Client: The target is cytochrome c oxidase assembly factor 4 homolog, mitochondrial, from Neoptera.

Target sequence: MLDFWRKEEPKQDEDEDPVTRLMKQTGCLELHHEVQYCIAERKDWRLCQEEVKKFRSCMDAYNAKRKESLK

Starting antibody Fv: VH: EVQLVESGGGLVQPKGSLKLSCATSGFTSSDDSMHWVRQAPGKDLEWVARISNKAQNYATYYAASVKDRITISRDDSQSMLYLEMNSLRSEDTAMYYCVRENVLSFPGKSNFWGQGTTLTVSS VL: EIQMTQTTSSLSASLGDRVTISCRASQDVGSFLNWYQQQPDGAVKLLIYYAFMLRSGVPSRFSGSGSGTDYSLTITNLEQEDIATYFCQQRSEDPDTFGGGTKLEIK

This is the structural model for those sequences.
């Protein structure tokens, strides 16, 4: 189970193992890292729209698949 | 422990001018983006202006409703954010919040709000 | 620009209750949606980002859900300090627009 909010309280925002665990479950971890890499380079997430769009598309696909399996 | 304190609100006559200030304590960073957001009595929150970080050369952005009457600026050496407003109208009556956003984090993850300062434009 | 609608402006509930606050966007915001708590004294705090990610230090009785255009904030085991106004904000495209807020009162 990768339910971040049902476990112990997170320690630090930058130490979000629960976030990494969720991203692994979704299959979107690599794209999440690409967003982080871009932000580190360009110093503003608003300059990383290509990477954000790819991550968003991955998460949307995961959520759609999850909704279908719940029927 | 970031704290934001707005000041400079008050009662102003129509067509008047006013300059709002926002002081940041606890730490300062040229990497943050800063915003002004307002809420008129009984209305929704409305984004007013944004000034980008040092990496984006402090570029400024304004809502269409206030463009050409308002100037956002910052002084990182004094940890200050400003909103200069001219040609004030009754619809500018609102609580004004400054908002500091850490744009080096994931979209939406990190922002801090001040307590607000009230601007009233007499009718 | 994207319009955010919170159709319920006020909710009354009892301590210990479960409440759900709704937010609708005029177009798909891709879960780039924040929830904020505005205390009676005016203080505003971020509760949830990316529709369901709890900010560090926020009690686990707060949760967010939804996707596309429809989003919800759920508070379980309602406590006295939860008396506040809750509003959503989309972060998908500029300008970052807000919902009208939902005031939560304890009866």
């Amino acid at each position: 189970m990768l339910d971040f909010w049902r476990k112990e309280e997170p320690k630090q925002d930058e130490d979000e193992d629960p976030v990494t665990r969720l991203m692994k479950q979704t299959g979107c971890l690599e794209l999440h890292h690409e967003v982080q890499y871009c932000i580190a380079e360009r110093k503003d997430w608003r300059l990383c729209q290509e990477e954000v769009k790819k991550f968003r598309s991955c998460m949307d696909a995961y959520n759609a698949k999850r909704k279908e399996s719940l029927k | 422990e970031v704290q934001l304190v707005e000041s400079g609100g008050g009662l102003v006559q129509p067509k008047g001018s006013l300059k709002l200030s926002c002081a940041t304590s606890g730490f300062t960073s040229s990497d943050d983006s800063m915003h002004w957001v307002r809420q008129a009595p009984g209305k929704d929150l409305e984004w007013v202006a944004r000034i980008s970080n040092k990496a984006q050369n402090y570029a400024t952005y304004y809502a269409a409703s206030v463009k050409d009457r308002i100037t956002i600026s910052r002084d990182d050496s004094q940890s200050m954010l400003y909103l200069e407003m001219n040609s004030l109208r009754s619809e500018d009556t609102a609580m004004y919040y400054c908002v500091r956003e850490n744009v080096l984090s994931f979209p939406g993850k990190s922002n801090f709000w001040g307590q607000g300062t009230t601007l009233t434009v007499s009718s | 620009e994207i319009q955010m609608t919170q159709t319920t402006s006020s909710l009354s509930a009892s301590l210990g209750d479960r409440v759900t606050i709704s937010c609708r966007a005029s177009q798909d915001v891709g879960s780039f949606l924040n929830w904020y708590q505005q205390q009676p004294d005016g203080a505003v705090k971020l509760l949830i980002y990316y529709a369901f990610m709890l900010r560090s230090g926020v009690p686990s009785r707060f949760s967010g859900s939804g996707s596309g255009t429809d989003y919800s904030l759920t508070i379980t085991n309602l406590e006295q300090e939860d008396i506040a106004t809750y509003f959503c904000q989309q972060r998908s495209e500029d300008p970052d627009t807000f919902g009208g807020g939902t005031k939560l009162e304890i009866k």

Consultant: Every structure and binding outcome discussed here is a computational prediction, not a measurement.

Client: Numbering each chain sequentially, with H: for heavy, L: for light and no prefix for the target, what do H:R50Y and L:S92Y do together?

Consultant: Predicted binding is weaker. H:Arg50 lies against Arg46 despite their like charges, and L:Ser92 grazes Arg56. With the tyrosines, the complex cannot be placed reliably, so neither change can be singled out. The starting design remains the baseline.

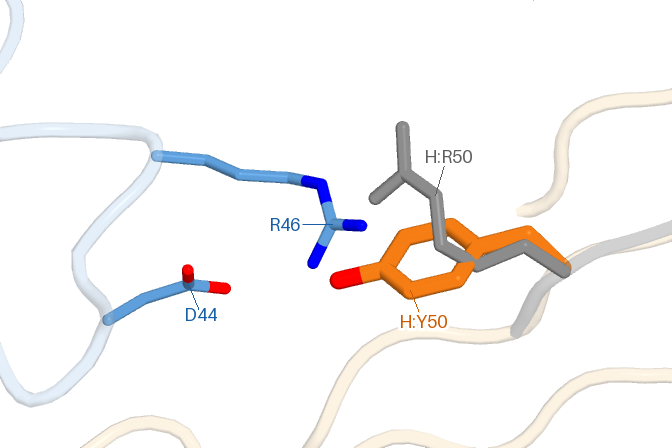
H:R50Y overlaid on the earlier pose near Asp44 and Arg46, with the old side chain gray, the new one orange and target residues blue. In every panel, a dashed line is a polar contact in that particular model; a bond that most other predictions lack is treated as absent in the text.

Client: What about H:S52D, H:V103I and L:R91F?

Consultant: This step is predicted to be beneficial, and all three carry forward. L:Arg91 sits near the similarly charged Arg46, whereas L:Phe91 rests against Trp45, plausibly trading repulsion for aromatic contact. H:Asp52 brings a negative charge to the edge of Arg46. H:Ile103 keeps valine's contact with Asp44 and its main-chain hydrogen bond to Trp45. The pose also shifts, bringing L:Phe32 onto Trp45 and costing CDR-H2 its contacts with Lys43, so the credit cannot be divided.

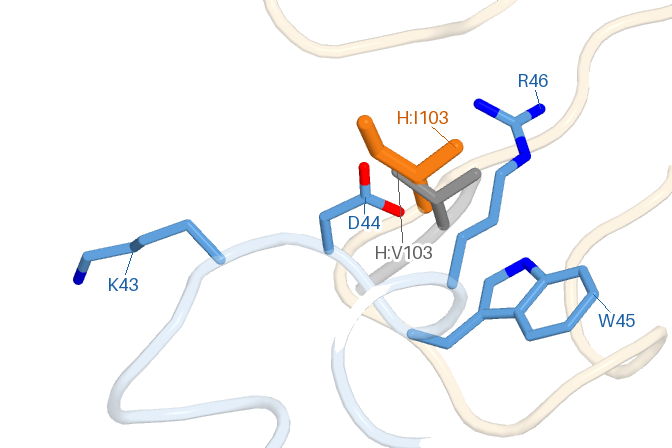
H:V103I beside Lys43, Asp44, Trp45 and Arg46.

Client: And L:R55E, in CDR-L2?

Consultant: Predicted binding is improved, and the change joins the baseline. Neither residue touches the target consistently, and a hydrogen bond from H:Gln56 to Asp44 disappears, so the contacts do not explain the gain.

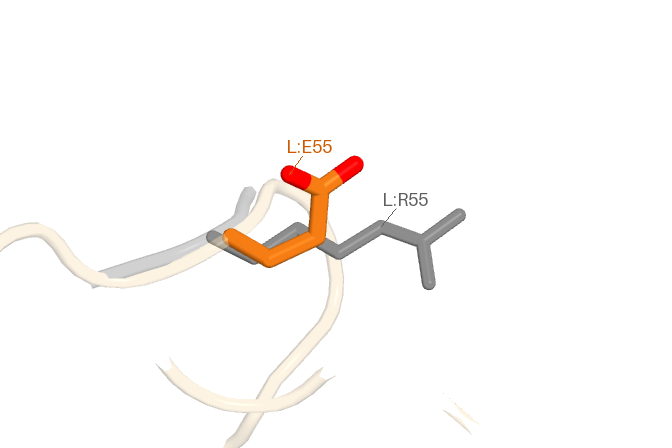
L:R55E, with no target residue close enough to draw.

Client: How does H:L104R fare in CDR-H3?

Consultant: It is favored by the calculation and is kept. Arginine lies along Lys43 as leucine does, while H:Glu101 loses its salt bridge to Arg46. Arginine's long stem may preserve the contact while its tip suits solvent better, but that is an inference.

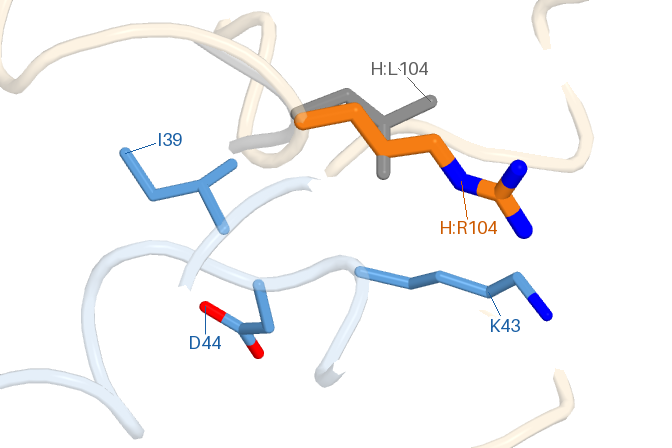
H:L104R near Ile39, Lys43 and Asp44.

Client: Suppose that position becomes serine, H:R104S, along with L:Y50V.

Consultant: Predicted binding is much weaker. H:Ser104 hydrogen-bonds to the Lys43 backbone in place of arginine's contact. L:Val50 lacks tyrosine's contact with Phe55, and L:Met53 loses Phe55 too. Stripping cover from that aromatic residue is a plausible cost, though the changes are not separated. The baseline stands.

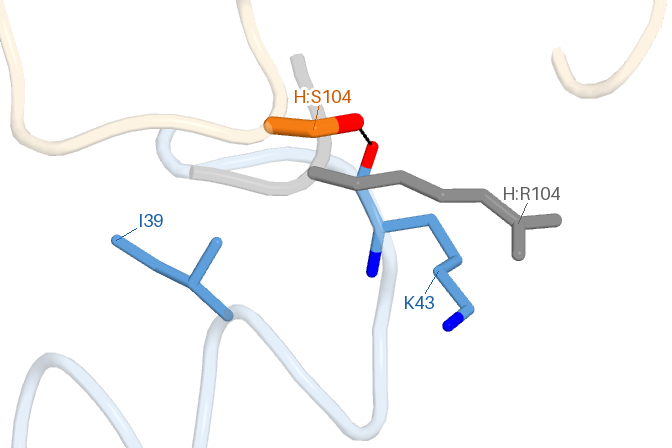
H:R104S near Ile39 and Lys43.

Client: What does H:I103P do?

Consultant: It is predicted to be deleterious, so isoleucine stays. Proline retains the Asp44 contact and the main-chain bond to Trp45, presumably through its carbonyl. Arg46 switches its salt bridge from H:Asp52 to H:Glu101. Proline may constrain the loop awkwardly, but the local contacts show no clear cause.

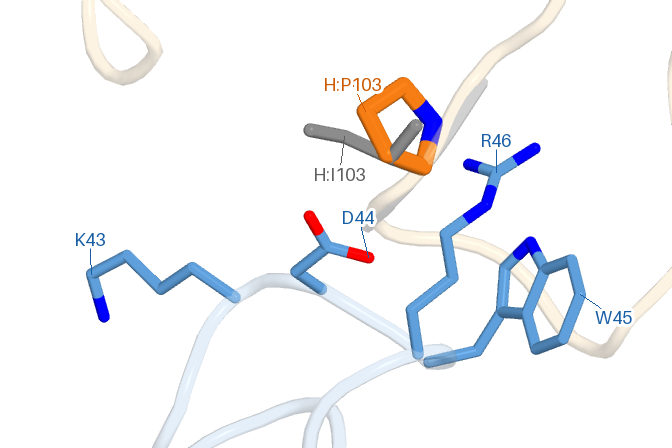
H:I103P beside Lys43, Asp44, Trp45 and Arg46.

Client: How about combining H:R50S, L:Y50I and L:L54S?

Consultant: The calculation strongly disfavors the set. H:Ser50 removes a positive charge near Arg46 but makes no stable contact. L:Ile50 only brushes Phe55, and L:Ser54 gives up leucine's contact with Pro18, merely grazing Val19. Lost hydrophobic contact probably outweighs any electrostatic relief. Both steps that remove the L:Tyr50 ring do badly, although neither isolates it.

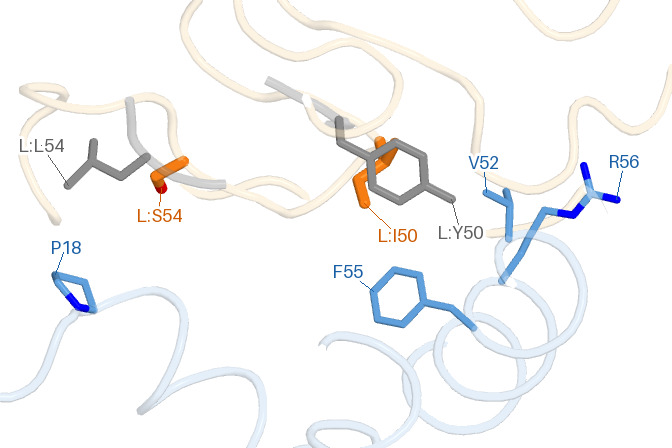
L:Y50I and L:L54S with Pro18, Val52, Phe55 and Arg56.

Client: And H:N102L alone?

Consultant: Predicted binding is sharply reduced. Asparagine only skims Trp45, leucine has no lasting contact, and Arg46 again swaps H:Asp52 for H:Glu101. That hardly explains so large a loss. H:Asn102 may help shape CDR-H3, and it stays.

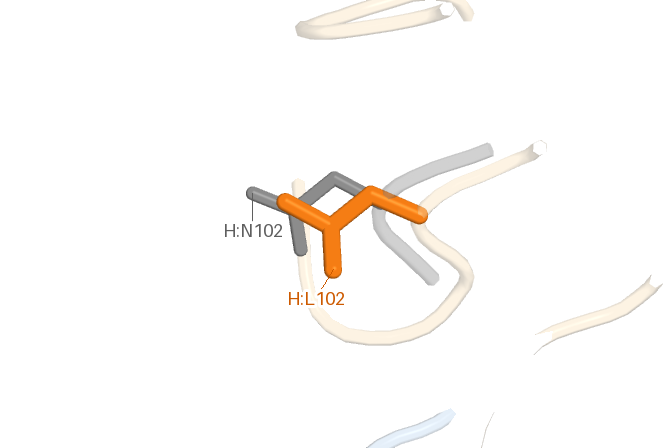
H:N102L, with no target residue within drawing range.

Client: What happens with H:P107E?

Consultant: It is predicted to be highly damaging. H:Pro107 sits against Trp45, and with glutamate no dependable binding arrangement emerges. A flexible, charged side chain probably suits that largely nonpolar spot poorly, and proline's hold on the loop's shape is gone as well.

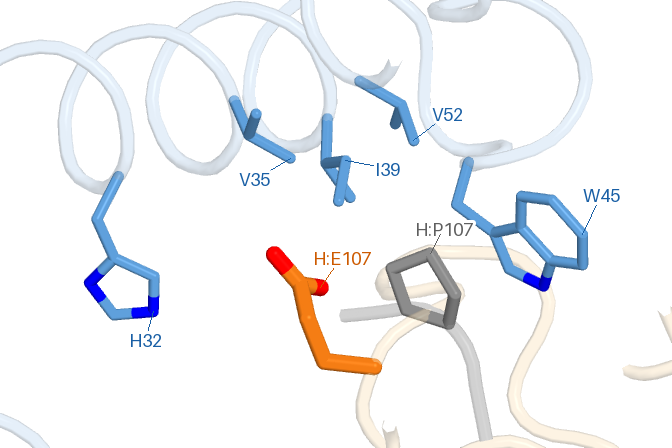
H:P107E overlaid on the earlier pose among His32, Val35, Ile39, Trp45 and Val52.

Client: What about the opposite charge, H:P107R, together with H:S33R?

Consultant: Here too, predicted binding is far weaker. The baseline has H:Ser33 hydrogen-bonded to Arg46 and H:Pro107 on Trp45, but the variant's placement is too uncertain to read. H:Arg33 could repel Arg46, though replacing the proline may be enough by itself.

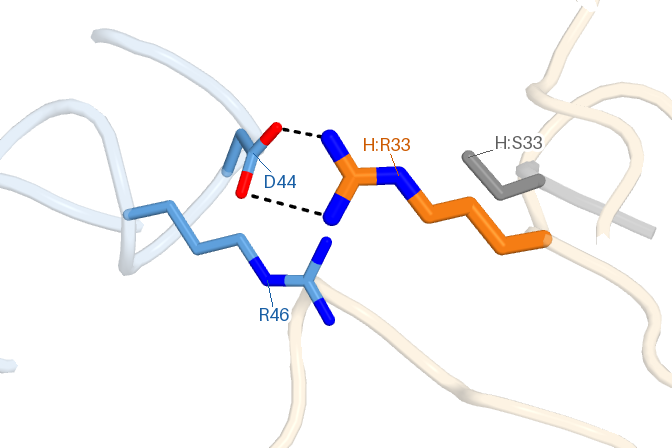
H:S33R near Asp44 and Arg46.

Client: How does an aromatic ring fare with H:I103Y?

Consultant: It is strongly disfavored by the calculation. Tyrosine contacts Ile39 and Lys43, abandoning Asp44 and the main-chain bond to Trp45 that valine, isoleucine and proline all make. H:Arg104 also loses Lys43. The ring appears too bulky for the original arrangement, and new CDR-H2 contacts do not compensate.

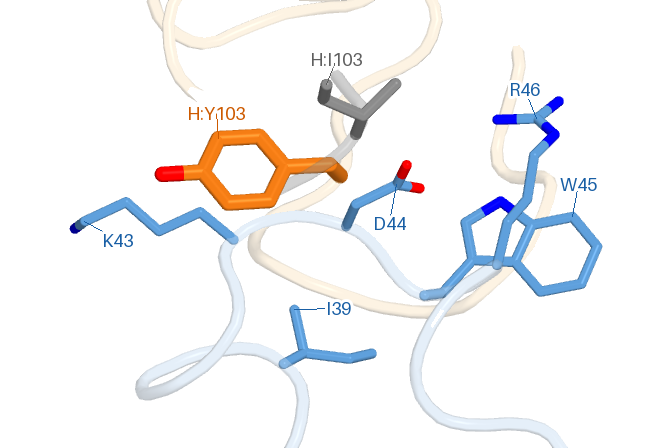
H:I103Y with Ile39, Lys43, Asp44, Trp45 and Arg46.

Client: What follows from H:S105N, L:G30L and L:F52Y?

Consultant: Predicted binding is greatly reduced. In the baseline, H:Ser105 lightly touches Ile39 and Trp45, L:Gly30 just reaches Arg56, and L:Phe52 covers Leu22, Met23, Phe55 and Met59. The variant has no trustworthy modelled position. Enlarging the small residues might cause crowding, but this step cannot assign blame.

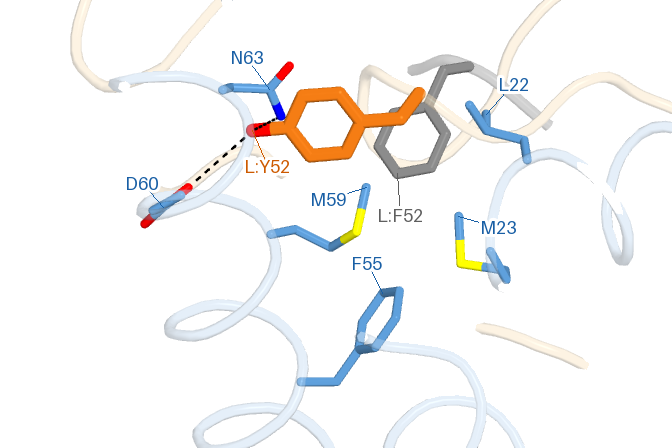
L:F52Y with Leu22, Met23, Phe55, Met59, Asp60 and Asn63.

Client: And L:F52Y paired with L:F32Y instead?

Consultant: The pair is predicted to be advantageous and enters the baseline. L:Tyr32 keeps phenylalanine's contacts with Trp45 and Val52 and adds a hydrogen bond to Gln49, as its hydroxyl allows. L:Tyr52 retains only Met59 from its former patch. Meanwhile, the L:Gly30 backbone bonds to Arg56, and L:Tyr50 reaches Val52. The new hydrogen bonds may account for the gain, but neither tyrosine is tested alone. At least L:Tyr52 can be accommodated, which casts suspicion on its partners in the previous step.

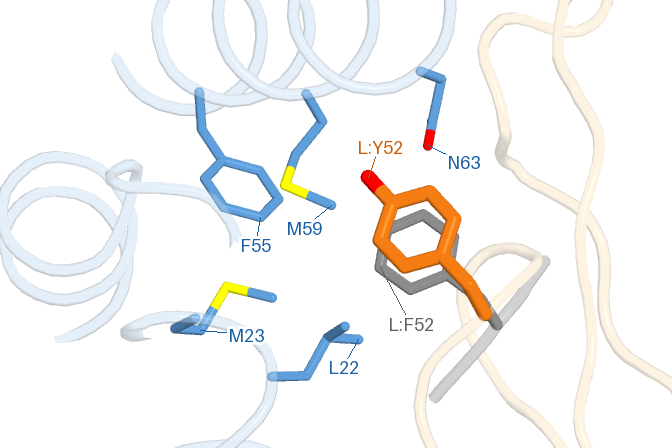
L:F52Y with Leu22, Met23, Phe55, Met59 and Asn63.

Client: What does L:L54V do?

Consultant: Predicted binding is essentially unchanged. Valine touches Pro18 just as leucine does, suggesting that a smaller hydrophobic side chain suffices there. The baseline keeps leucine.

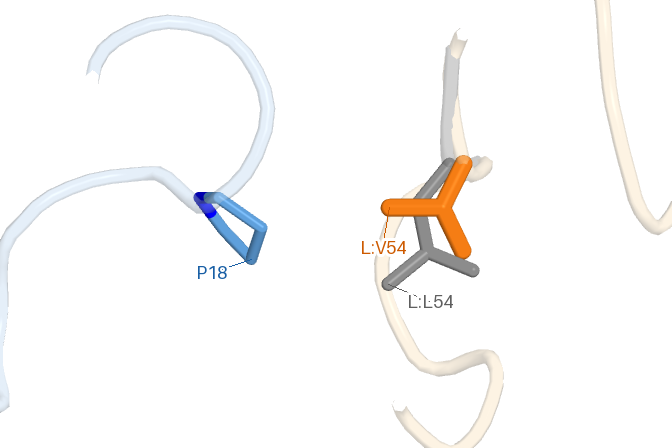
L:L54V beside Pro18.

Client: And H:R50N with H:P107S?

Consultant: That combination is predicted to be severely deleterious. It replaces the charge near Arg46 and the proline against Trp45, and the complex cannot be modelled with any certainty. Every replacement of H:Pro107, whether acidic, basic or small and polar, comes with this result, so losing proline is the likelier cause.

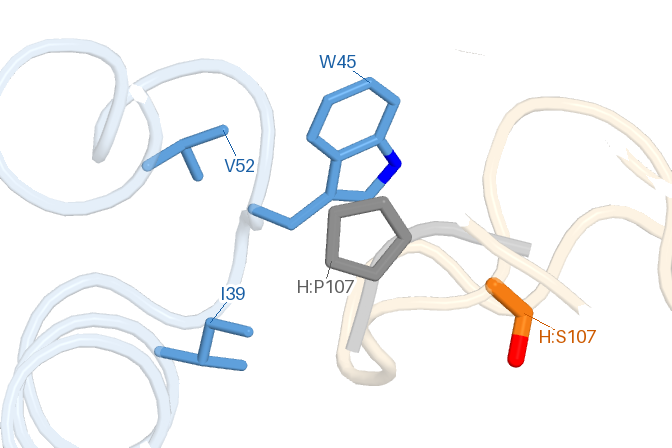
H:P107S near Ile39, Trp45 and Val52.

Client: What is the effect of H:S33Y?

Consultant: It is predicted to be neutral and is not adopted. Serine only grazes Arg46 in this baseline, while tyrosine lies against it. H:Glu101 gains bonds to Trp45 and Arg46, but the H:Asp52 salt bridge, the L:Gly30 bond to Arg56 and the L:Tyr32 contact with Val52 disappear. Gains and losses seem to cancel.

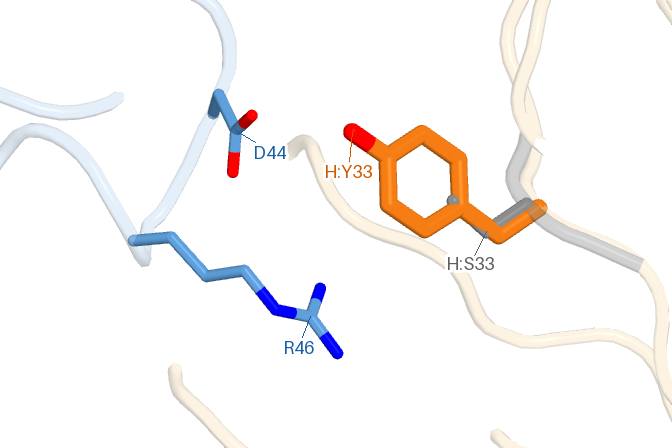
H:S33Y beside Asp44 and Arg46.

Client: How do H:S105D and L:F91L turn out?

Consultant: Predicted binding is much weaker, and the baseline holds. H:Asp105 skims Ile39 and Trp45 as serine does, but brings a charge to nonpolar surroundings. L:Leu91 scarcely reaches Trp45, which phenylalanine contacts well, and the L:Gly30 bond to Arg56 is lost. Either change could be responsible.

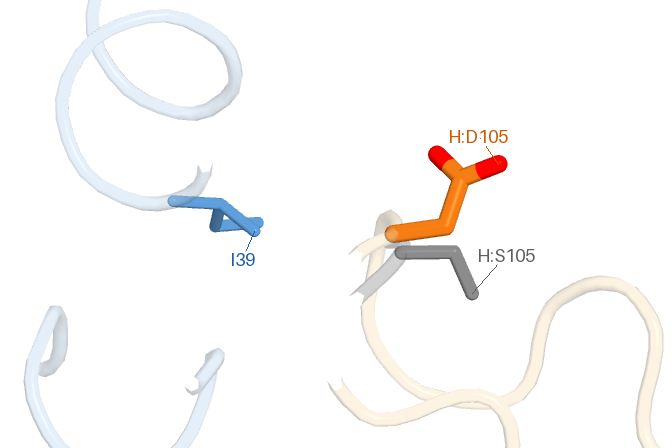
H:S105D near Ile39.

Client: Which design comes out best overall?

Consultant: The one carrying H:S52D, H:V103I, H:L104R, L:F32Y, L:F52Y, L:R55E and L:R91F. Its predicted binding is far stronger than the starting design's, and its interface is modelled with confidence.

Its sequence: VH: EVQLVESGGGLVQPKGSLKLSCATSGFTSSDDSMHWVRQAPGKDLEWVARIDNKAQNYATYYAASVKDRITISRDDSQSMLYLEMNSLRSEDTAMYYCVRENIRSFPGKSNFWGQGTTLTVSS VL: EIQMTQTTSSLSASLGDRVTISCRASQDVGSYLNWYQQQPDGAVKLLIYYAYMLESGVPSRFSGSGSGTDYSLTITNLEQEDIATYFCQQFSEDPDTFGGGTKLEIK

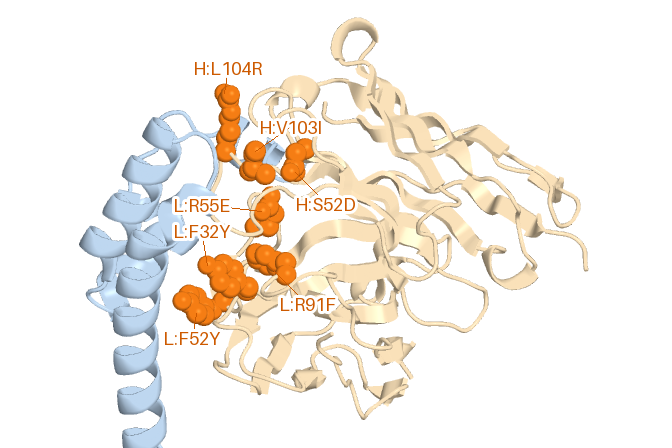
The whole final complex, with the target pale blue, the binder pale orange and side chains that differ from the start as orange spheres.

Client: So what does this target want from a binder?

Consultant: The predictions favor surrounding the loop residue Trp45 with rings, namely H:Pro107, L:Phe91 and L:Tyr32, whose hydroxyl can also reach Gln49. A compact hydrophobic residue at H:103 holds the main-chain bond to Trp45. Alongside, H:Asp52 pairs with Arg46, and arginine is preferred to leucine at H:104, against Lys43.

On the helices, the favored design offers aromatic and hydrophobic side chains: H:Phe106 for His32, Val35 and Phe55, L:Tyr50 for Val52 and Phe55, L:Tyr52 for Met59, L:Met53 for Val19, Met23 and Phe55, and leucine or valine at L:54 for Pro18. Glutamate at L:55 and asparagine at H:102 are also preferred, for reasons the contacts leave open.

The calculations argue against replacing H:Pro107, putting tyrosine or proline at H:103, or putting leucine at H:102. Less certainly, since these changes come only in combinations, they discourage removing the rings at L:50 and L:91 or enlarging H:Ser105 and L:Gly30.